# Editing an antibody against a DUF1653 protein

Our starting design is an antibody Fv that sits across the strands and loops of a DUF1653 domain-containing protein from an unclassified Parcubacteria group bacterium. Every structure and binding effect we discuss is computed, and none is measured.

The target: MDPARVRPGVYRHYKGSDYLVFGSALDANTGEEMLFYRSYLGGGGCIWVRPRKEFFEEIEKEGYKGPRFRPVRQF

The starting design: VH: QVQLQQSGPELVRPGVSVKISCKGSGHTSIAQLVHWVRQSHVKSLEWIGVIDLRFGYKNYNQRFKGKATMTVDKSSSTAYLELARLTSEDSAIYYCSRIDIFLFGFVIYWGQGTTLTVSS VL: DIMLTQSPLSLPVSLGDQASISCRSSQGLENEEGDTYLEWYLQKPGQSPKLLIYKVSDRASGVPDRFSGSGSGTDFILKISRVEAEDLGVYYCFQNVNGLGTFGGGTKLEIK

Folding the sequences together gives this model.
Amino acid sequence: MDPARVRPGVYRHYKGSDYLVFGSALDANTGEEMLFYRSYLGGGGCIWVRPRKEFFEEIEKEGYKGPRFRPVRQF
Amino acid sequence: QVQLQQSGPELVRPGVSVKISCKGSGHTSIAQLVHWVRQSHVKSLEWIGVIDLRFGYKNYNQRFKGKATMTVDKSSSTAYLELARLTSEDSAIYYCSRIDIFLFGFVIYWGQGTTLTVSS
Amino acid sequence: DIMLTQSPLSLPVSLGDQASISCRSSQGLENEEGDTYLEWYLQKPGQSPKLLIYKVSDRASGVPDRFSGSGSGTDFILKISRVEAEDLGVYYCFQNVNGLGTFGGGTKLEIK
């Protein structure tokens, strides 16, 4: 897996919140690439995990058409 | 472990501007967010805004847009709050708070407060 | 803008009493992932505020377990199971969903 495919940084959810992506890891059972992230400007919170494919998935919801998350600023 | 060091008290006349500083130690964390908060005896705590120390990314409380300007000096780990066109309603203690985000947690620091008195 | 309304404004207690402080928001405090961004701070006289609780119910490092937070939706409660003298001061709830923060008006915990 090329480590340059996903850069740590700030990514925007389609509903407008910004998230800090730390990087990715592989699922030990399936080999699936999982991104881990948390709220960027919010207070303390969980670290969330989502498959890379789902994180960047094209969606069509609530008048929006495009990726679920998009990069805002990469480190 | 170092507290944030804020600049000293200010006594000023109405209509001028002041710039308050908030300095911390360097960082090994992934992100450092500085919040500005003020407190007067008339109003409780008021949130002014948040700024990222590294990248300058920021959000303001709508009530302080046009009054407050947040900036950073990345090289010195210093955040600044500039307050414009001061009136007596701006007299308060101004606090900075810094949240350092790590992979598995966070740490929060507070400054000692900067008293601003705007004399009428 | 999200408004936070605290009650009571003043809470007189005797040492050893249980105390409950309410915070009600004008809207839900969840982000898209479902985290609820509600915090509690204590400000003792002459000091900067100190974080007690984050994410509704998680205690910050060094905070005694007599402090507990709970709630969901728009209704949140901070409880102190046995008030000690060091617990006196003003309590604030704070929300920071999506990085636009708001404080509640404060609740002063004081000796009866």

The prefixes H: and L: mark the binder's heavy and light chains, each numbered sequentially, and residues without a prefix are the target's. The heavy chain covers L20, F22, Y40, L41, R73 and F75. The light chain's CDR-L1 reaches a more polar patch around S17, Y19, W48 and R50. Both chains meet the glycine-rich loop from G42 to G45.

## H:F102H/L:N31V

We begin with H:F102 in CDR-H3, which grazes F22, and L:N31 in CDR-L1, which hydrogen-bonds to Y19. For this binder, H:F102H/L:N31V is predicted to hinder binding. The histidine makes a backbone hydrogen bond to R38 and the valine rests on S17, but L:D35 loses its bond to W48. The lost polar contacts may outweigh the gains.

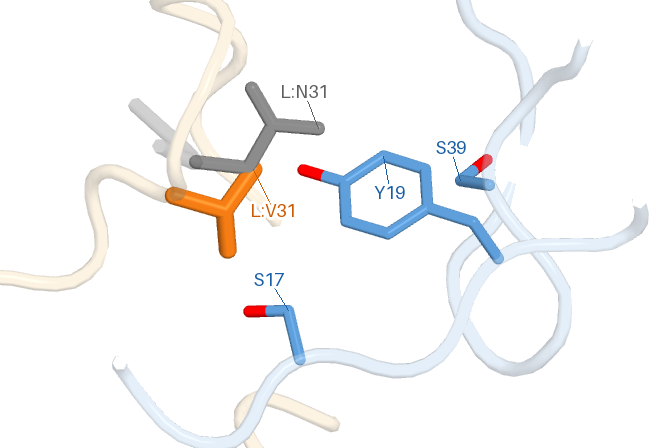
L:N31V beside S17, Y19 and S39, with the old side chain gray, the new one orange and the target blue. Here and below, any dashes link polar atoms that lie close in one sampled model; a bond that most other predictions lack is treated as absent in the text.

## H:A31V/H:D52A

H:A31 in CDR-H1 only brushes L20, while H:D52 in CDR-H2 packs against Y40 and hydrogen-bonds to it. Modelled engagement of the target by this variant wanes. The valine reaches L20 and F75, but alanine cannot accept a hydrogen bond from the tyrosine hydroxyl, which is the likelier cost.

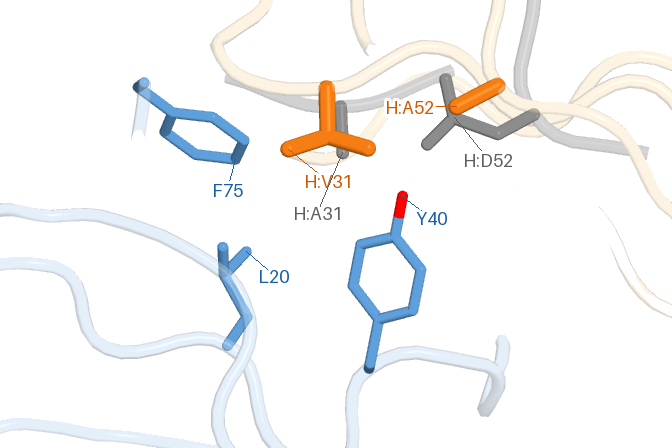
H:A31V and H:D52A with L20, Y40 and F75.

## H:Y57T/L:Y37E

H:Y57 in CDR-H2 hydrogen-bonds to R12 and D18 and lies against Y40 and L41. L:Y37 in CDR-L1 covers S39, G43 and G44. Should the binder carry H:Y57T/L:Y37E, its predicted affinity rises, and this becomes the best design so far.

The threonine keeps only the Y40 contact. The glutamate lies along G42 and G43 and bonds to the G43 backbone. Glycines leave their backbone exposed to polar partners, though shedding bulky rings may matter as much.

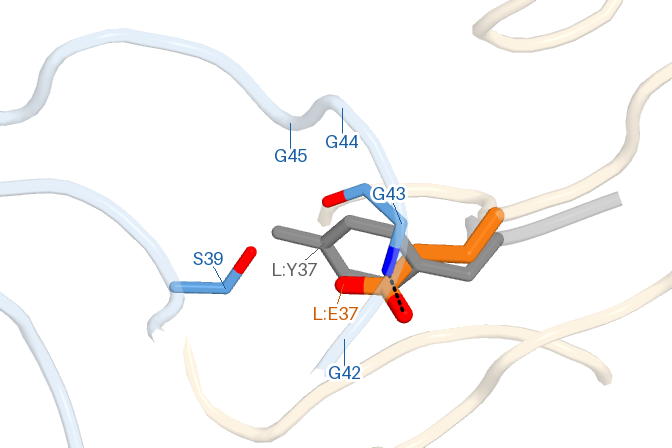
L:Y37E with S39 and G42 through G45.

## H:D52S/H:F104G

We return to H:D52, the partner of Y40, along with H:F104 in CDR-H3, which rests on I47. In our screen, the pair is predicted to weaken binding. Serine keeps a hydrogen bond to Y40 but loses the packing, and glycine all but leaves I47. Both edits remove surface, which could explain the drop.

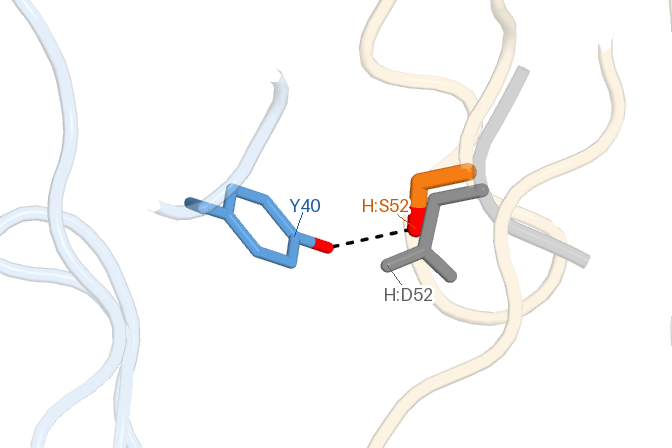
H:D52S beside Y40.

## H:F55L/H:L103W

H:F55 in CDR-H2 lies against R73 and F75, and H:L103 in CDR-H3 against F22. These edits come out binding-neutral in the model, so we leave them behind. The leucine keeps the same partners and adds a backbone hydrogen bond to R73. The tryptophan spreads onto G23 and F36, but neighboring H:I101 and H:F104 lose packing, perhaps cancelling the gain.

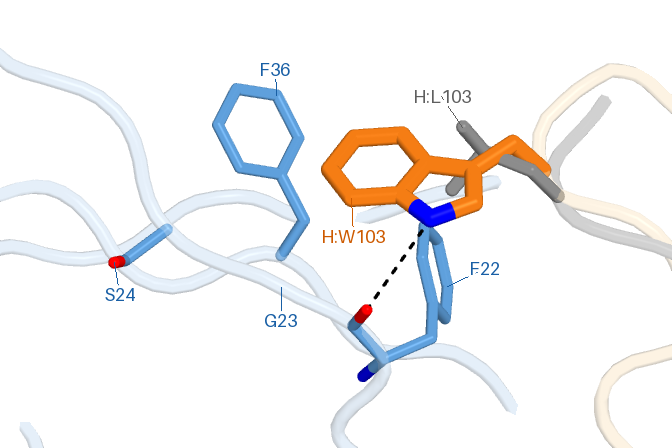
H:L103W with F22, G23, S24 and F36.

## H:L103V/L:N31E

H:L103 still rests on F22, and L:N31 now has only glancing contact with Y19 and S39. Predicted engagement falls with this variant. The valine touches F22 and F36, and the glutamate bonds to S39, but L:E33 comes off W48. Another negative charge may unsettle the already acidic CDR-L1.

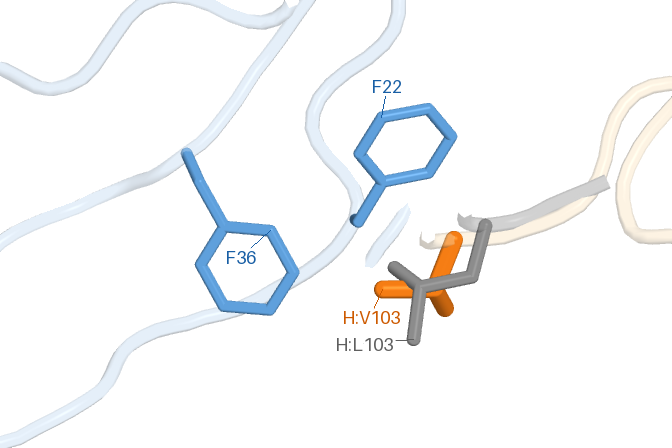
H:L103V with F22 and F36.

## L:E32K/L:E33I

Now consider the acids at the tip of CDR-L1. L:E32 lies against H13 and K15 and hydrogen-bonds to S17 and Y19. L:E33 packs among Y19, Y37 and W48, bonds to Y37 and forms a salt bridge with R50. With L:E32K/L:E33I, expected affinity drops.

Much of the packing survives, but the hydrogen bonds and salt bridge go, and the lysine brings positive charge near K15. Filling this patch is apparently not enough without matching its polarity.

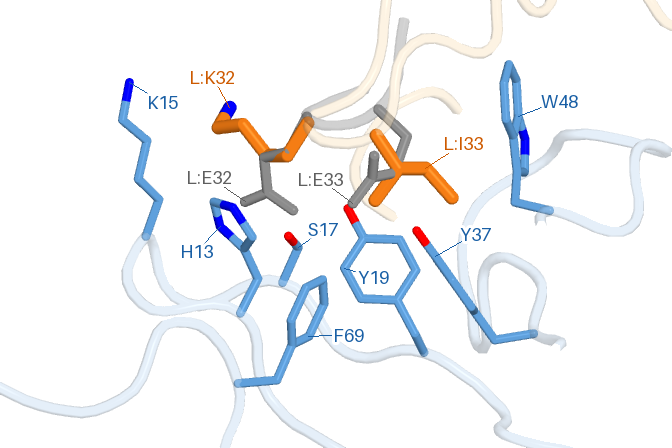
L:E32K and L:E33I with H13, K15, S17, Y19, Y37 and W48.

## H:L103F/L:G99Q

Here we pair H:L103, on F22, with L:G99 in CDR-L3, which skims L41 and G42. The computation predicts weaker binding. Phenylalanine keeps the F22 contact, and glutamine reaches L41 and the D18 backbone, while L:N98 loses its bond to S17. A side chain in place of glycine may disturb the loop.

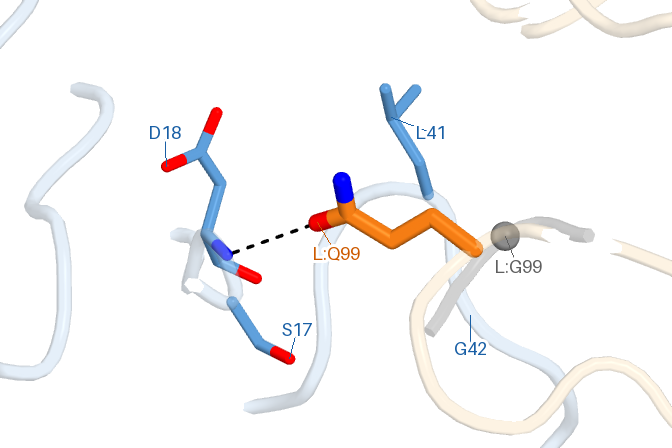
L:G99Q with S17, D18, L41 and G42.

## H:A31L/H:F55E

H:A31 hardly reaches L20, and H:F55 covers R73 and F75. For this binder, H:A31L/H:F55E is predicted to help binding, and we carry both edits forward.

The leucine packs against L20 and Y40, putting a hydrophobic side chain on a hydrophobic surface. The glutamate stays on F75 and forms a salt bridge with R73, and H:T57 gains a hydrogen bond to Y40. Either edit could account for the gain.

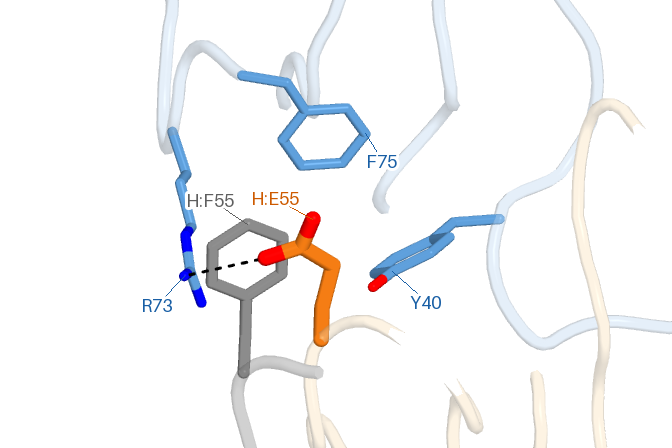
H:F55E with Y40, R73 and F75.

## H:I101L/L:N31H

H:I101 in CDR-H3 leans on R38, while L:N31 sits loosely by Y19 and S39. This variant's modelled hold on the target slackens. Leucine keeps the R38 contact and histidine makes only slight contacts. Nearby, L:E32 gains a hydrogen bond to H13 but loses a backbone bond to Y19, and L:D35 loses its bond to W48. The ring may be nudging CDR-L1.

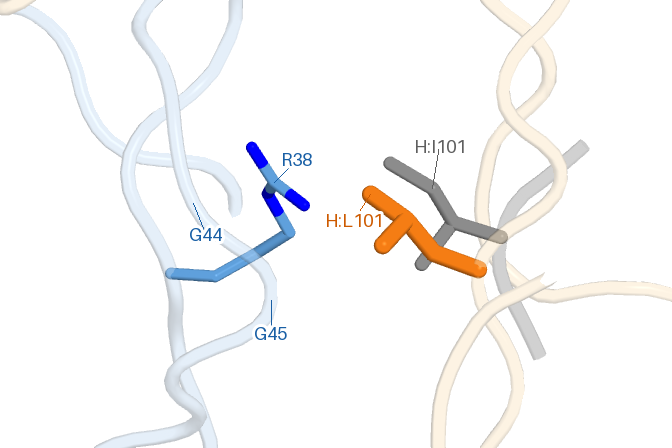
H:I101L with R38, G44 and G45.

## H:R54S/H:E55Y

In CDR-H2, H:R54 grazes F75, and H:E55 pairs with R73. Should the binder carry these edits, its predicted affinity holds steady, and the best design so far stands. Serine makes no lasting contact. Tyrosine keeps F75 and trades the salt bridge for a backbone hydrogen bond to R73. So the salt bridge looks dispensable, which hints that H:A31L mattered in the earlier gain.

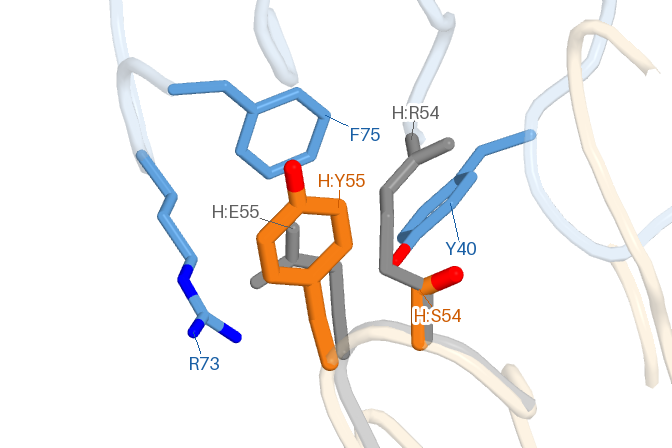
H:R54S and H:E55Y with Y40, R73 and F75.

## L:E33Q/L:N96M

L:E33 holds the salt bridge to R50, and L:N96 in CDR-L3 hydrogen-bonds to the backbones of L41 and G43. Our screen predicts that this pair weakens binding. Glutamine keeps the aromatic packing and bonds to Y37 and R50, but without a charge. Methionine keeps the main-chain bond to G43 and loses the bond to L41. Each gives up a polar interaction, and either loss may be responsible.

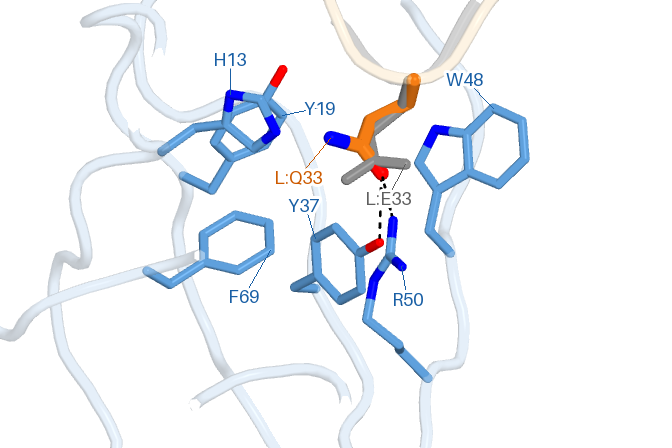
L:E33Q with H13, Y19, Y37, W48, R50 and F69.

## H:V50R/L:D35W

H:V50 in CDR-H2 touches L41, and L:D35 in CDR-L1 packs against W48 and hydrogen-bonds to it. These edits hinder predicted binding severely. The model no longer places the binder with confidence, so we have no new contacts to read. A charge against L41, or a large ring crowding W48, could plausibly disrupt the fit.

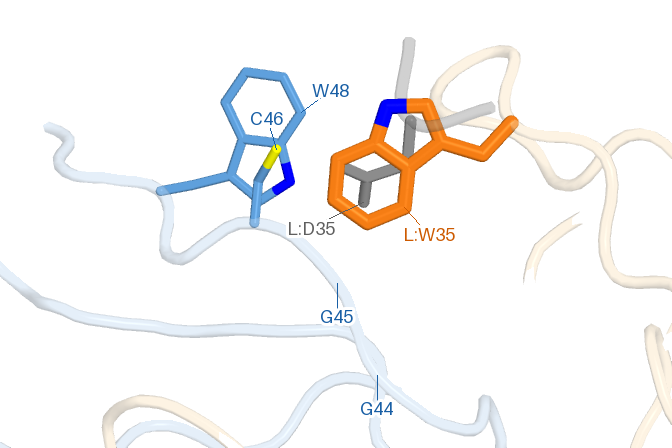
L:D35W with G44, G45, C46 and W48.

## H:L31F/H:T57R

H:L31 packs on L20 and Y40, and H:T57 hydrogen-bonds to Y40. Computed engagement by this variant declines. Phenylalanine keeps the leucine's partners. Arginine still touches Y40, but loses the hydrogen bond and comes close to R12, so charge repulsion is a likely contributor.

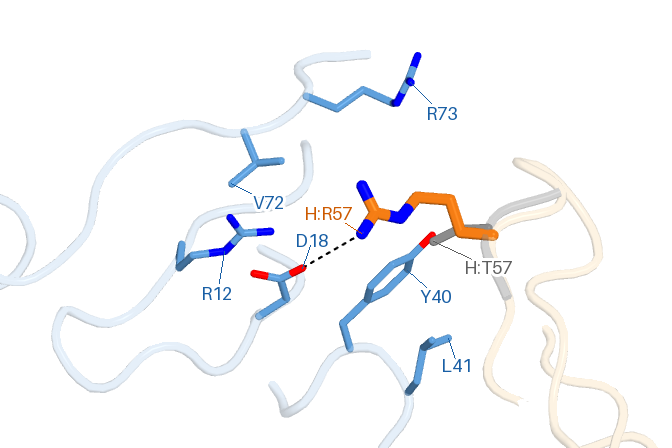
H:T57R with R12, D18, Y40, L41 and R73.

## H:L33F/L:N31Q

H:L33 in CDR-H1 rests on L41, and L:N31 remains just within reach of Y19 and S39. With this pair, expected affinity falls sharply. Phenylalanine adds contact with Y40 and glutamine brushes S17 and Y19, but L:E32 loses contacts with K15, S17 and Y19. Extra bulk at either site may displace the tip of CDR-L1.

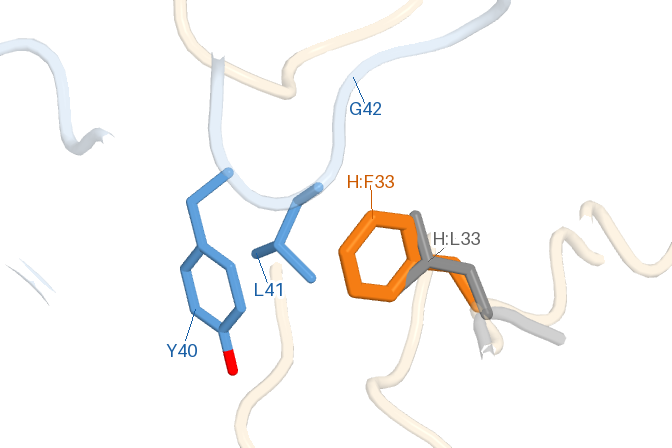
H:L33F with Y40, L41 and G42.

## H:R54N/L:E37V

H:R54 lies at the edge of F75, and L:E37 now simply packs against G43. The screen predicts essentially unchanged binding, and we keep neither edit. Asparagine has no stable contact, and valine takes over the G43 packing. This suggests that L:37 does not need a charge.

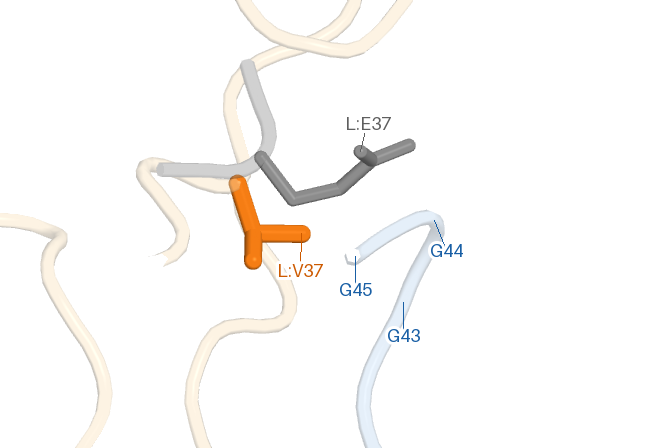
L:E37V with G43, G44 and G45.

## L:G34V/L:G99T

L:G34 in CDR-L1 has no steady partner on the target, and L:G99 just skims L41 and G42. Replacing these glycines is predicted to hinder binding. Valine reaches Y19 and W48 and threonine reaches L41, yet L:E32 loses contacts with H13, K15 and S17. Glycine allows backbone shapes that branched residues resist, and these loops may depend on that.

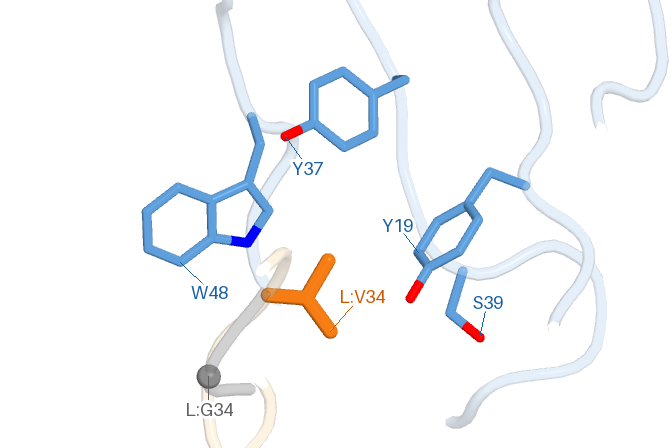
L:G34V with Y19, Y37, S39 and W48.

## L:N31S/L:E32D

L:N31 is marginally in touch with Y19 and S39, while L:E32 lies against H13 and K15 and bonds to S17 and Y19. Modelled engagement by this variant strengthens, and we keep both edits.

Serine only brushes Y19. Aspartate retains H13, K15 and the bonds to S17, while L:E33 picks up H13 and a backbone bond to Y19. L:D35 gains packing on C46 but loses its bond to W48. Shorter side chains may let the loop settle while keeping its charge.

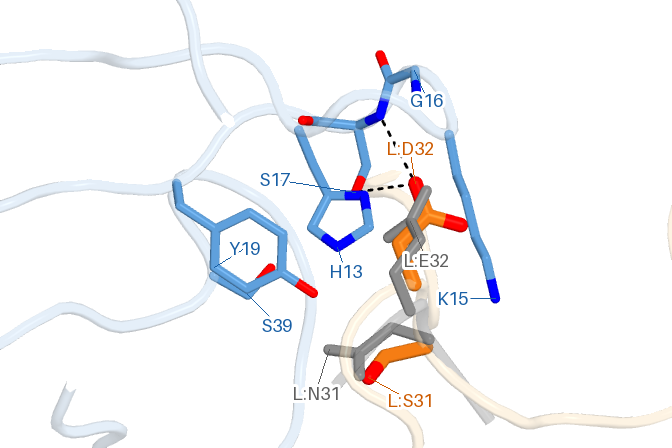
L:N31S and L:E32D with H13, K15, S17, Y19 and S39.

## What the target wants

That last variant is the best overall, with a confidently modelled interface and predicted binding far better than at the start. It carries H:A31L/H:F55E/H:Y57T and L:N31S/L:E32D/L:Y37E.

The final design: VH: QVQLQQSGPELVRPGVSVKISCKGSGHTSILQLVHWVRQSHVKSLEWIGVIDLREGTKNYNQRFKGKATMTVDKSSSTAYLELARLTSEDSAIYYCSRIDIFLFGFVIYWGQGTTLTVSS VL: DIMLTQSPLSLPVSLGDQASISCRSSQGLESDEGDTELEWYLQKPGQSPKLLIYKVSDRASGVPDRFSGSGSGTDFILKISRVEAEDLGVYYCFQNVNGLGTFGGGTKLEIK

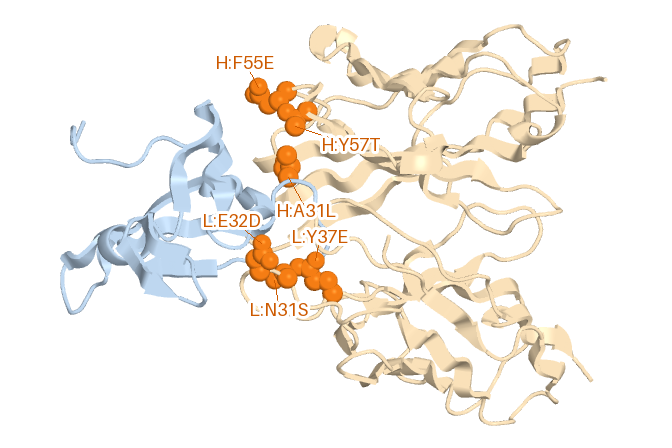
The whole final complex, with the target pale blue, the binder pale orange and the side chains that differ from the start as orange spheres.

Because edits came in pairs, our reading of each position is an inference. On the heavy chain, the predictions favor aliphatic side chains at H:30, H:31, H:33 and H:103 over L20, F22, Y40 and L41, with isoleucine at H:101 against R38. They favor aspartate at H:52 and threonine at H:57 as hydrogen-bond partners for Y40. H:54 and H:55 appear more tolerant.

On the light chain, they favor a small serine at L:31 and an acidic CDR-L1: aspartate at L:32 by H13, K15 and S17, glutamate at L:33 facing R50, and aspartate at L:35 against W48. Along the glycine-rich loop, asparagine suits L:96, and either glutamate or valine serves at L:37.

The predictions argue against positive charge near R12, K15 or L41, against more bulk at H:33, L:31 or L:35, and against replacing the glycines at L:34 and L:99. Added contacts often bring no predicted gain when a neighboring residue loses its own.